Changing a minibinder against a putative pre-16S rRNA nuclease

The target is a putative pre-16S rRNA nuclease from Gammaproteobacteria.

Target sequence: MTTPTLILALDFGVKKMGMALGNTLTADARPFDILAMDNGQPDWDNLLGIIEQWRIDVVVVGLPLNMDGTDSMLSKRAAKFARRLAHRLGERHLPVQVYMYDERLSSHEARMMAWERGWIKHERDPIDDVSACLLVDGYFNSPELARYVGSYHDNEQKGKD

Starting binder: MTKTEKKIEALAPILRKLSRKIKKAIDKVIAKAASGDKKGAEKDRKKLKKLKKKHAVKWDAFVAAVIKLRDEEANN

A model of the two together, with the target as the first chain:
Amino acid sequence: MTTPTLILALDFGVKKMGMALGNTLTADARPFDILAMDNGQPDWDNLLGIIEQWRIDVVVVGLPLNMDGTDSMLSKRAAKFARRLAHRLGERHLPVQVYMYDERLSSHEARMMAWERGWIKHERDPIDDVSACLLVDGYFNSPELARYVGSYHDNEQKGKD
Amino acid sequence: MTKTEKKIEALAPILRKLSRKIKKAIDKVIAKAASGDKKGAEKDRKKLKKLKKKHAVKWDAFVAAVIKLRDEEANN
Repeated sequence: MTTPTLILALDFGVKKMGMALGNTLTADARPFDILAMDNGQPDWDNLLGIIEQWRIDVVVVGLPLNMDGTDSMLSKRAAKFARRLAHRLGERHLPVQVYMYDERLSSHEARMMAWERGWIKHERDPIDDVSACLLVDGYFNSPELARYVGSYHDNEQKGKD
Repeated sequence: MTKTEKKIEALAPILRKLSRKIKKAIDKVIAKAASGDKKGAEKDRKKLKKLKKKHAVKWDAFVAAVIKLRDEEANN
């Protein structure tokens, strides 16, 4: 069998971050946990330790753009967090790829269900990691739409475009 | 198929079923909270917590088997 790829999805927030786990064999996501964040910063040793211990191959960070596709304040902070994560993974020489996934690109049906159920409109703690599941679902359905942020890239020339 | 591969494939349908039950329990919590049924929502939150624990046990076994499979392939 092809060895399953293990995926951790992160729903970035300044006070908390929802986490979900996925894998390429089941193609299904489950809520994992909610990590406390201090003004957008996790306990980095804790987060990196989870990624390393569970042999995560791919991290997907949600990109909460405005509905018109422009950056929000939160999307700018999420992008900065994702770049810091990629840098810190590189410092540890972990072969972990970091992507961002536009939260608007989840399947039309999944977004309609979340909207009709009020998941997107509600800020309730017991279901915060459900948003991270939507990231995993989106990534599985359209992985080519994920935006690569980085991993450690030895000796490769960057920015040729 | 190796013993490790068979274990991974046996765990997959168990994980899928538990994931579906978790998502269904979340829907019930949301619906009851939205209708003002706080006691019903709290009962379903407790069920959700139990389902997450059941899933976590199977997920941990699945990840352990994936790690073992990777180690077996690296030694070939």

All structures and binding outcomes here are computed predictions, not laboratory measurements.

1. Is binding better after the binder changes L15E/D60E/I67M? Prediction: No, it is worse than for the template, the best design so far, which here is the starting binder. In the template, L15 on helix 1 rests against target T26, while on helix 2 I67 lies against target R55 and D60 only grazes target W54. Putting a charge in place of L15 may spoil a nonpolar contact, but the candidate has no reliable pose to confirm this.

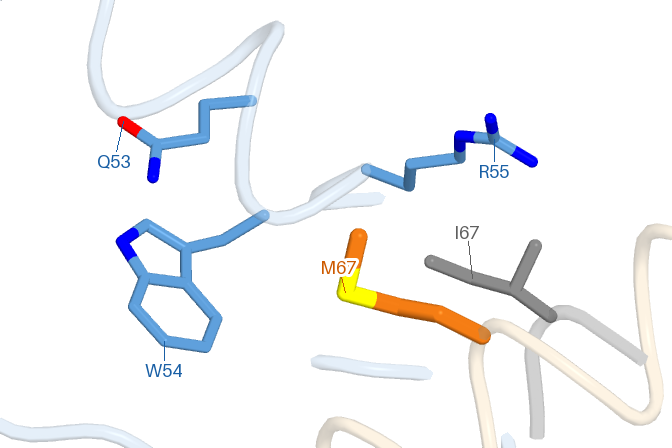
I67M near target Q53, W54 and R55, with the old side chain gray, the new one orange and target residues blue. Dashes in these pictures mark polar contacts in a single prediction; the text goes by what most predictions agree on, which may be fewer bonds.

2. What happens to binding with A12H/H55Q/F62T? Prediction: It gets much weaker. Binder A12 and F62 both touch target L25, F62 also covers target P4 and N23, and binder H55 hydrogen-bonds to target R30. The new placement is uncertain, but histidine could crowd the space alanine occupies, and threonine is too small to replace a phenyl ring.

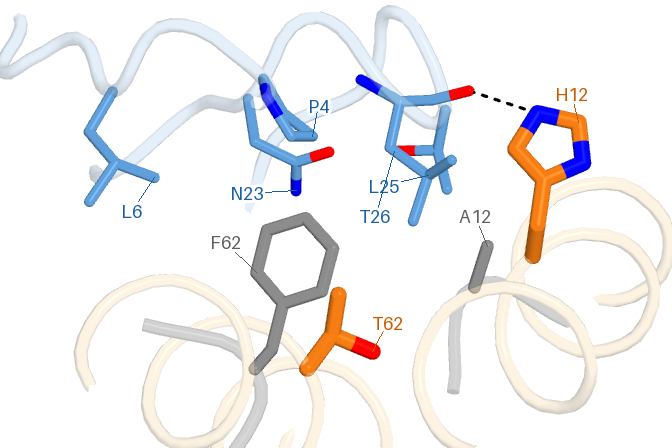
F62T and A12H with target P4, L6, N23, L25 and T26.

3. Would R45I/R70D count as affinity-maturing? Prediction: No, it erodes affinity severely. Binder R45 has no steady target contact. R70, late in helix 2, forms a salt bridge with target D57, hydrogen-bonds to the backbone of target P4 and R55, and leans on target T3. No dependable pose emerges, but R70D is the likelier cause, since aspartate cannot donate those bonds and would repel D57.

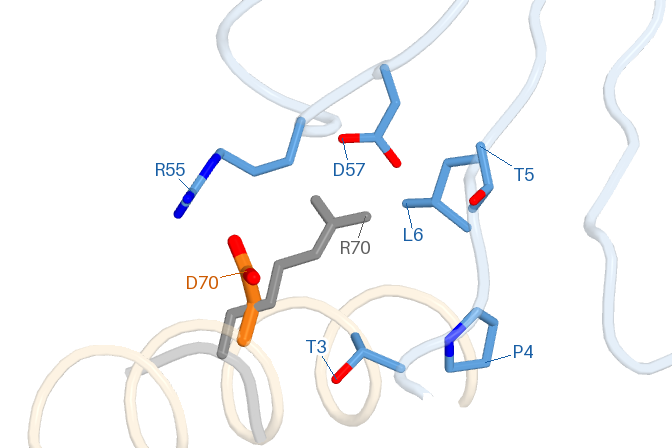
R70D, laid onto the template's pose, with target T3, P4, R55 and D57.

4. What is the binding consequence of I8V/R70E? Prediction: Decline, and a steep one. Binder I8 touches target M1, and valine only shortens that side chain. Glutamate at 70 is longer than aspartate but brings the same negative charge toward target D57. This probably matters more, although the model cannot place the candidate with confidence.

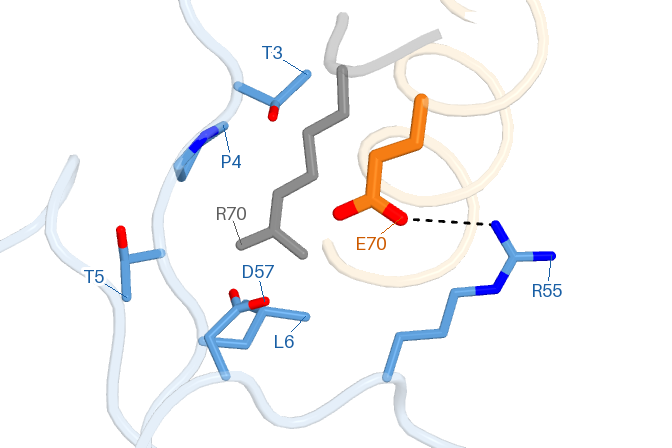
R70E with target T3, P4, R55 and D57.

5. Does E9D/L15F/F62Y bind more tightly than the template? Prediction: No, far less tightly. Binder E9 lies against target M1, L15 against target T26, and F62 among target P4, N23 and L25. Aspartate has less reach, phenylalanine adds bulk, and tyrosine brings a hydroxyl into largely nonpolar surroundings. With no trustworthy pose, any of these could be responsible.

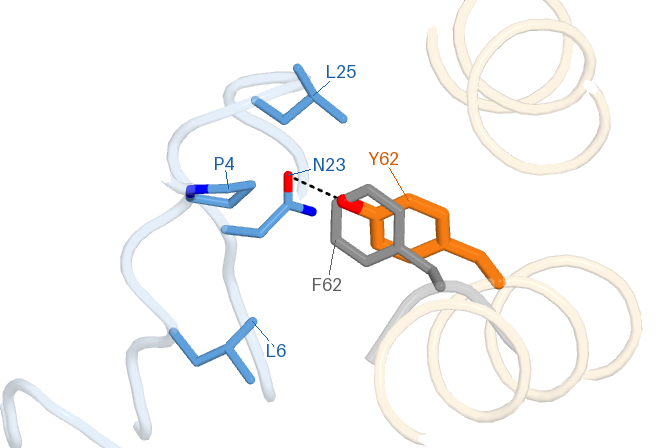
F62Y with target P4, L6, N23 and L25.

6. Is binding better after S19N/F62Y/I67M? Prediction: No, it is much worse. Binder S19 hydrogen-bonds to target D28 in the template, and the longer asparagine may not keep that geometry. The new contacts are unresolved. F62Y recurs, suggesting that its hydroxyl is poorly accommodated, but I67M beside target R55 has also appeared in a weaker candidate.

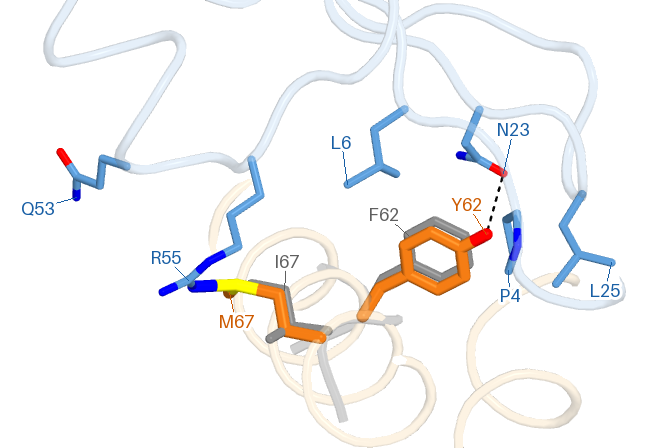
F62Y and I67M with target P4, N23, L25 and R55.

7. What happens to binding with D27I/W59Y? Prediction: Nothing much; it is roughly unchanged. Neither aspartate nor isoleucine at binder position 27 makes a steady contact here. W59 on helix 2 lies across the target strand at L21, G22 and N23, whereas tyrosine keeps L21 and touches target W54. Another aromatic ring seems able to serve, but the template stays as it is.

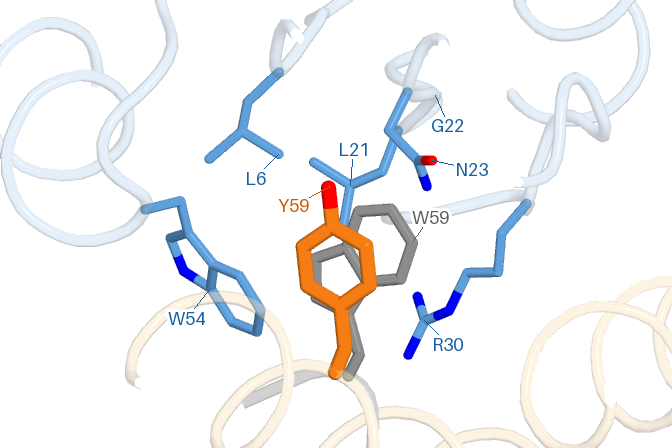
W59Y with target L21, G22, N23 and W54.

8. Would E5N/K52Y/W59L count as affinity-maturing? Prediction: No, it erodes affinity sharply. Binder E5 hydrogen-bonds to the backbone of target M1, and K52 touches target P31 while pairing with target D129. Both charges disappear, along with the ring at 59. Leucine may cover the target strand less well than an aromatic residue, though no convincing pose is available to show it.

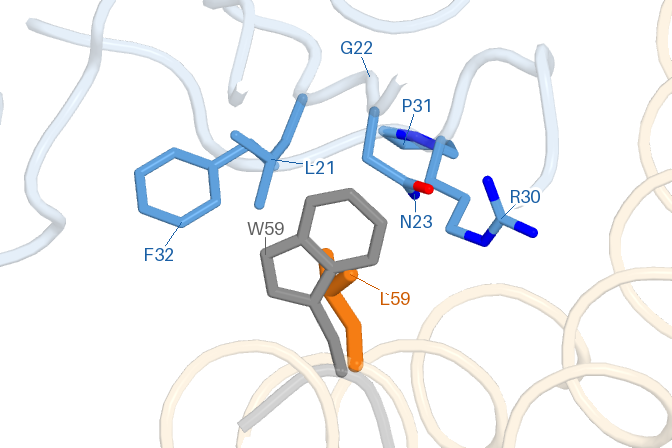
W59L with target L21, G22, N23 and R30.

9. What is the binding consequence of D27Q/K52W/R70H? Prediction: Decline. Binder D27 has no steady partner to lose, but K52W and R70H remove the positive charges facing target D129 and D57. Histidine is shorter than arginine and mostly neutral, so it probably cannot reproduce R70's bonds. The candidate's placement remains uncertain.

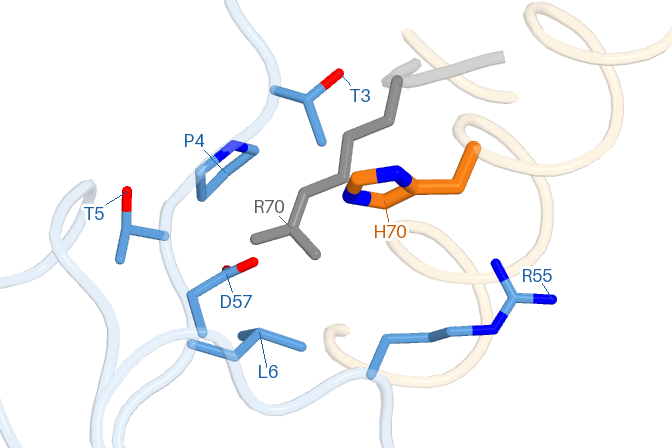
R70H with target T3, P4, R55 and D57.

10. Does I26T/K52A/R70M bind more tightly than the template? Prediction: No, much less tightly. Binder I26 on helix 1 meets target V130, a nonpolar partner that may suit threonine poorly. Alanine at 52 cannot pair with target D129, and methionine at 70 offers length without arginine's charge or hydrogen-bond donors. No firm pose separates these effects.

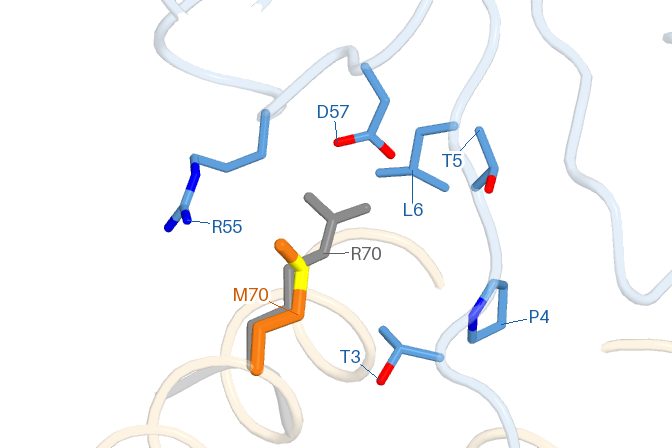
R70M, laid onto the template's pose, with target T3, P4, R55 and D57.

11. Is binding better after A12S/S19D/F62L? Prediction: No, it is far worse. On the template's geometry, serine adds polarity beside target L25, and aspartate at 19 faces the like charge of target D28. Leucine keeps position 62 nonpolar but loses the flat ring. The pose is unreliable and F62 is never changed alone, so a preference for phenylalanine remains an inference.

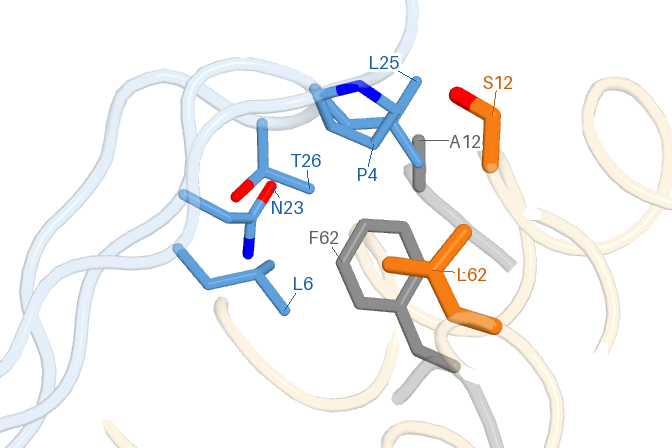
F62L and A12S with target P4, N23, L25 and T26.

12. What happens to binding with E9R/W59R/E73A? Prediction: It weakens greatly. E9R reverses a charge beside target M1, and E73A removes the group that hydrogen-bonds to target T3. W59R puts a flexible, charged chain where an aromatic ring covers target L21. That mismatch is a plausible cause, but the new contacts cannot be read with confidence.

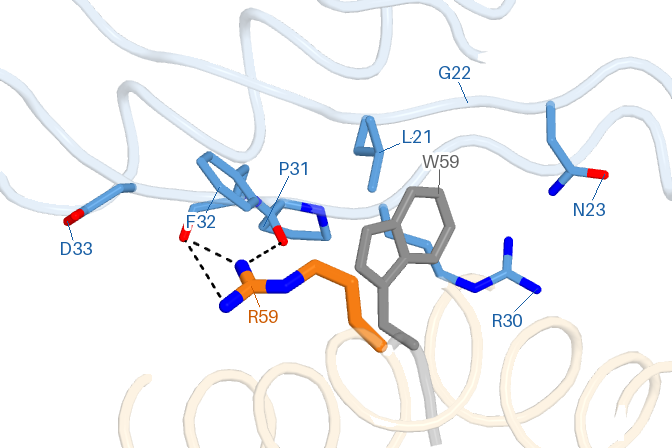
W59R with target L21, G22, N23 and R30.

13. Would E5R/L15F/V66H count as affinity-maturing? Prediction: No, affinity falls a long way. Binder V66 on helix 2 sits against target P4 and L6, where a larger, polar histidine probably fits badly. The candidate also replaces the glutamate bonded to target M1 and again enlarges L15 beside target T26. No settled pose shows which matters most.

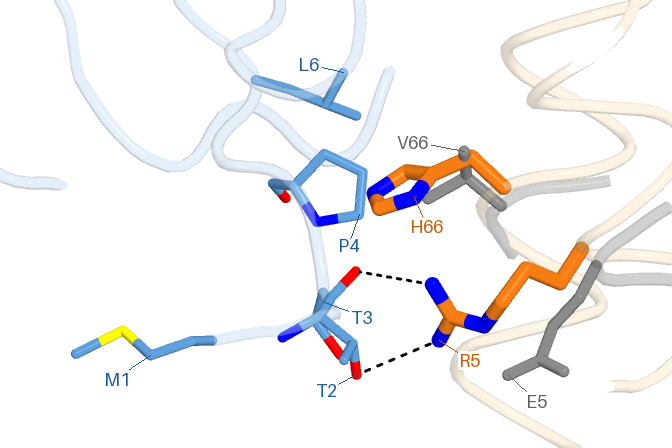
V66H and E5R with target M1, T3, P4 and L6.

14. What is the binding consequence of E5Q/I8T/R45E? Prediction: Improvement. Binder Q5 and T8 still touch target M1, although the hydrogen bond from position 5 to its backbone is lost. Position 45 has no steady target contact before or after, so the contacts at these positions do not explain the gain. This candidate becomes the template, with all three changes.

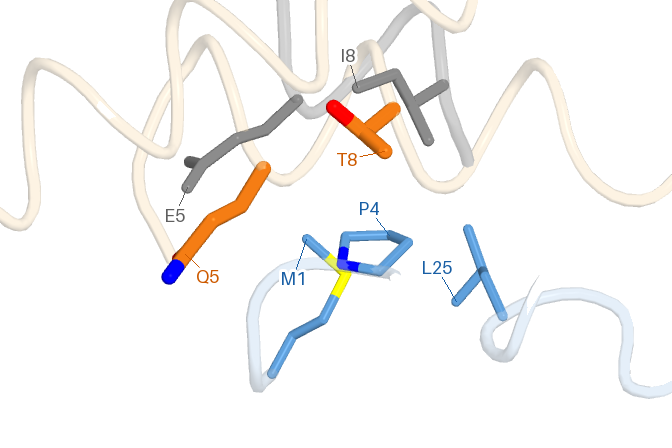
I8T and E5Q with target M1, P4 and L25.

15. Does L15R/I26K/D27W bind more tightly than the template? Prediction: No, less tightly. In the current template, binder I26 touches target P31 and V130, and D27 now pairs with target R117 and rests on target W119. K26 and W27 keep none of this, and the pose shifts. Binder R15, replacing a barely engaged leucine, bonds to target T26 and D28, and binder H55 and W59 also reach D28. However, binder A12 and R16 lose their hold on target L25 and T26. The new polar bonds apparently fail to repay the losses, and the template is kept.

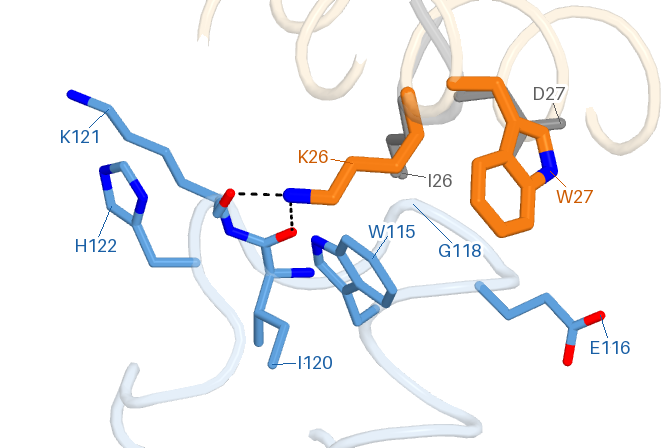
D27W and I26K, with the old binder laid onto the new pose, near target W115, E116, I120 and H122.

16. Is binding better after K23W/I26V/D27E? Prediction: Better, yes. On helix 1, binder W23 retains the lysine's hydrogen bond to the backbone of target A29 and adds packing against target P31, W119, V130 and C133. E27 keeps the salt bridge with target R117 and the contact with W119. The smaller V26 only brushes P31 and V130, and binder I22 loses P31. Tryptophan covering this nonpolar patch is a plausible explanation, though it is not tested alone. All three changes enter the template.

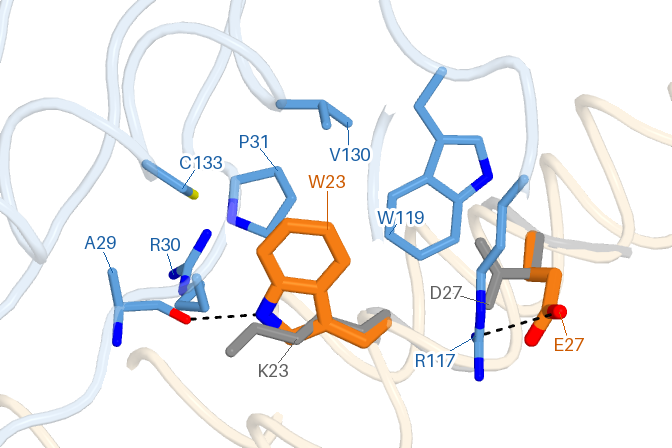
K23W and D27E with target A29, P31, R117, W119, V130 and C133.

17. What happens to binding with Q5E/V26L? Prediction: It improves. Restoring glutamate at binder position 5 recovers the hydrogen bond to the backbone of target M1. L26 sits against target P31, which valine scarcely reached, and binder I22 regains P31 too. Binder I30 loses target W119, and binder K52 loses its salt bridge with target D129. The closer packing and recovered bond may outweigh these losses, and both changes are kept.

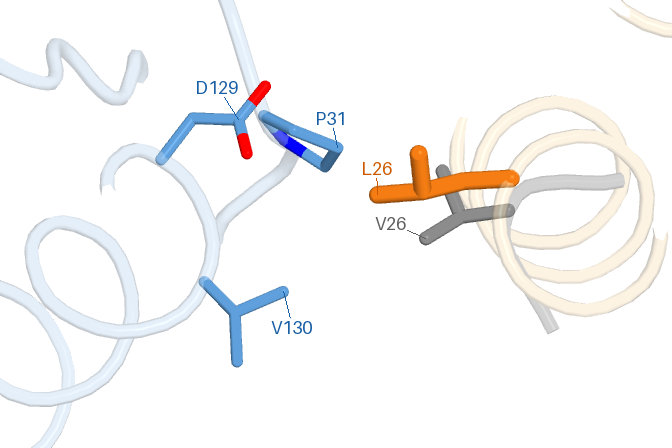
V26L with target P31, D129 and V130.

The best design overall is candidate 17, which differs from the start by I8T/K23W/I26L/D27E/R45E. It is predicted to bind far better, with a confidently modelled interface.

Final binder: MTKTEKKTEALAPILRKLSRKIWKALEKVIAKAASGDKKGAEKDEKKLKKLKKKHAVKWDAFVAAVIKLRDEEANN

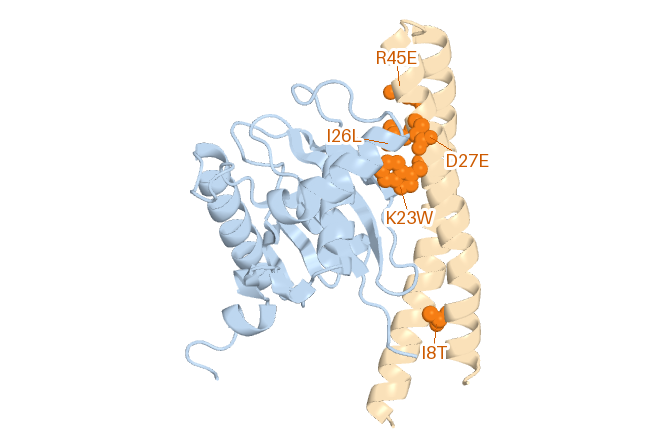
The final complex, with the target pale blue, the binder pale orange and side chains that differ from the start as orange spheres.

What does this target want from a binder? On helix 2, the predictions favor nonpolar packing: an aromatic residue at 59 against target L21 and W54, phenylalanine at 62 among target P4, L6, N23 and L25, and a compact valine at 66 beside target P4. They also favor arginine at 70, which reaches target D57 and the P4 backbone. Binder H55 and E73 supply modelled hydrogen bonds to target R30 and T3.

On helix 1, they favor tryptophan at 23 over target P31, W119, V130 and C133, an aliphatic residue such as leucine at 26, and an acidic residue at 27 near target R117 and W119. The best design also keeps E5 at target M1, and a small A12 and R16 at the target's L25–T26 loop. The salt bridge from binder K52 appears dispensable.

The predictions argue against replacing R70, especially with an acid, and against losing the ring at 59, changing F62, or placing polar side chains at 26 or 66. Every candidate combines changes, so these position-by-position preferences are inferences.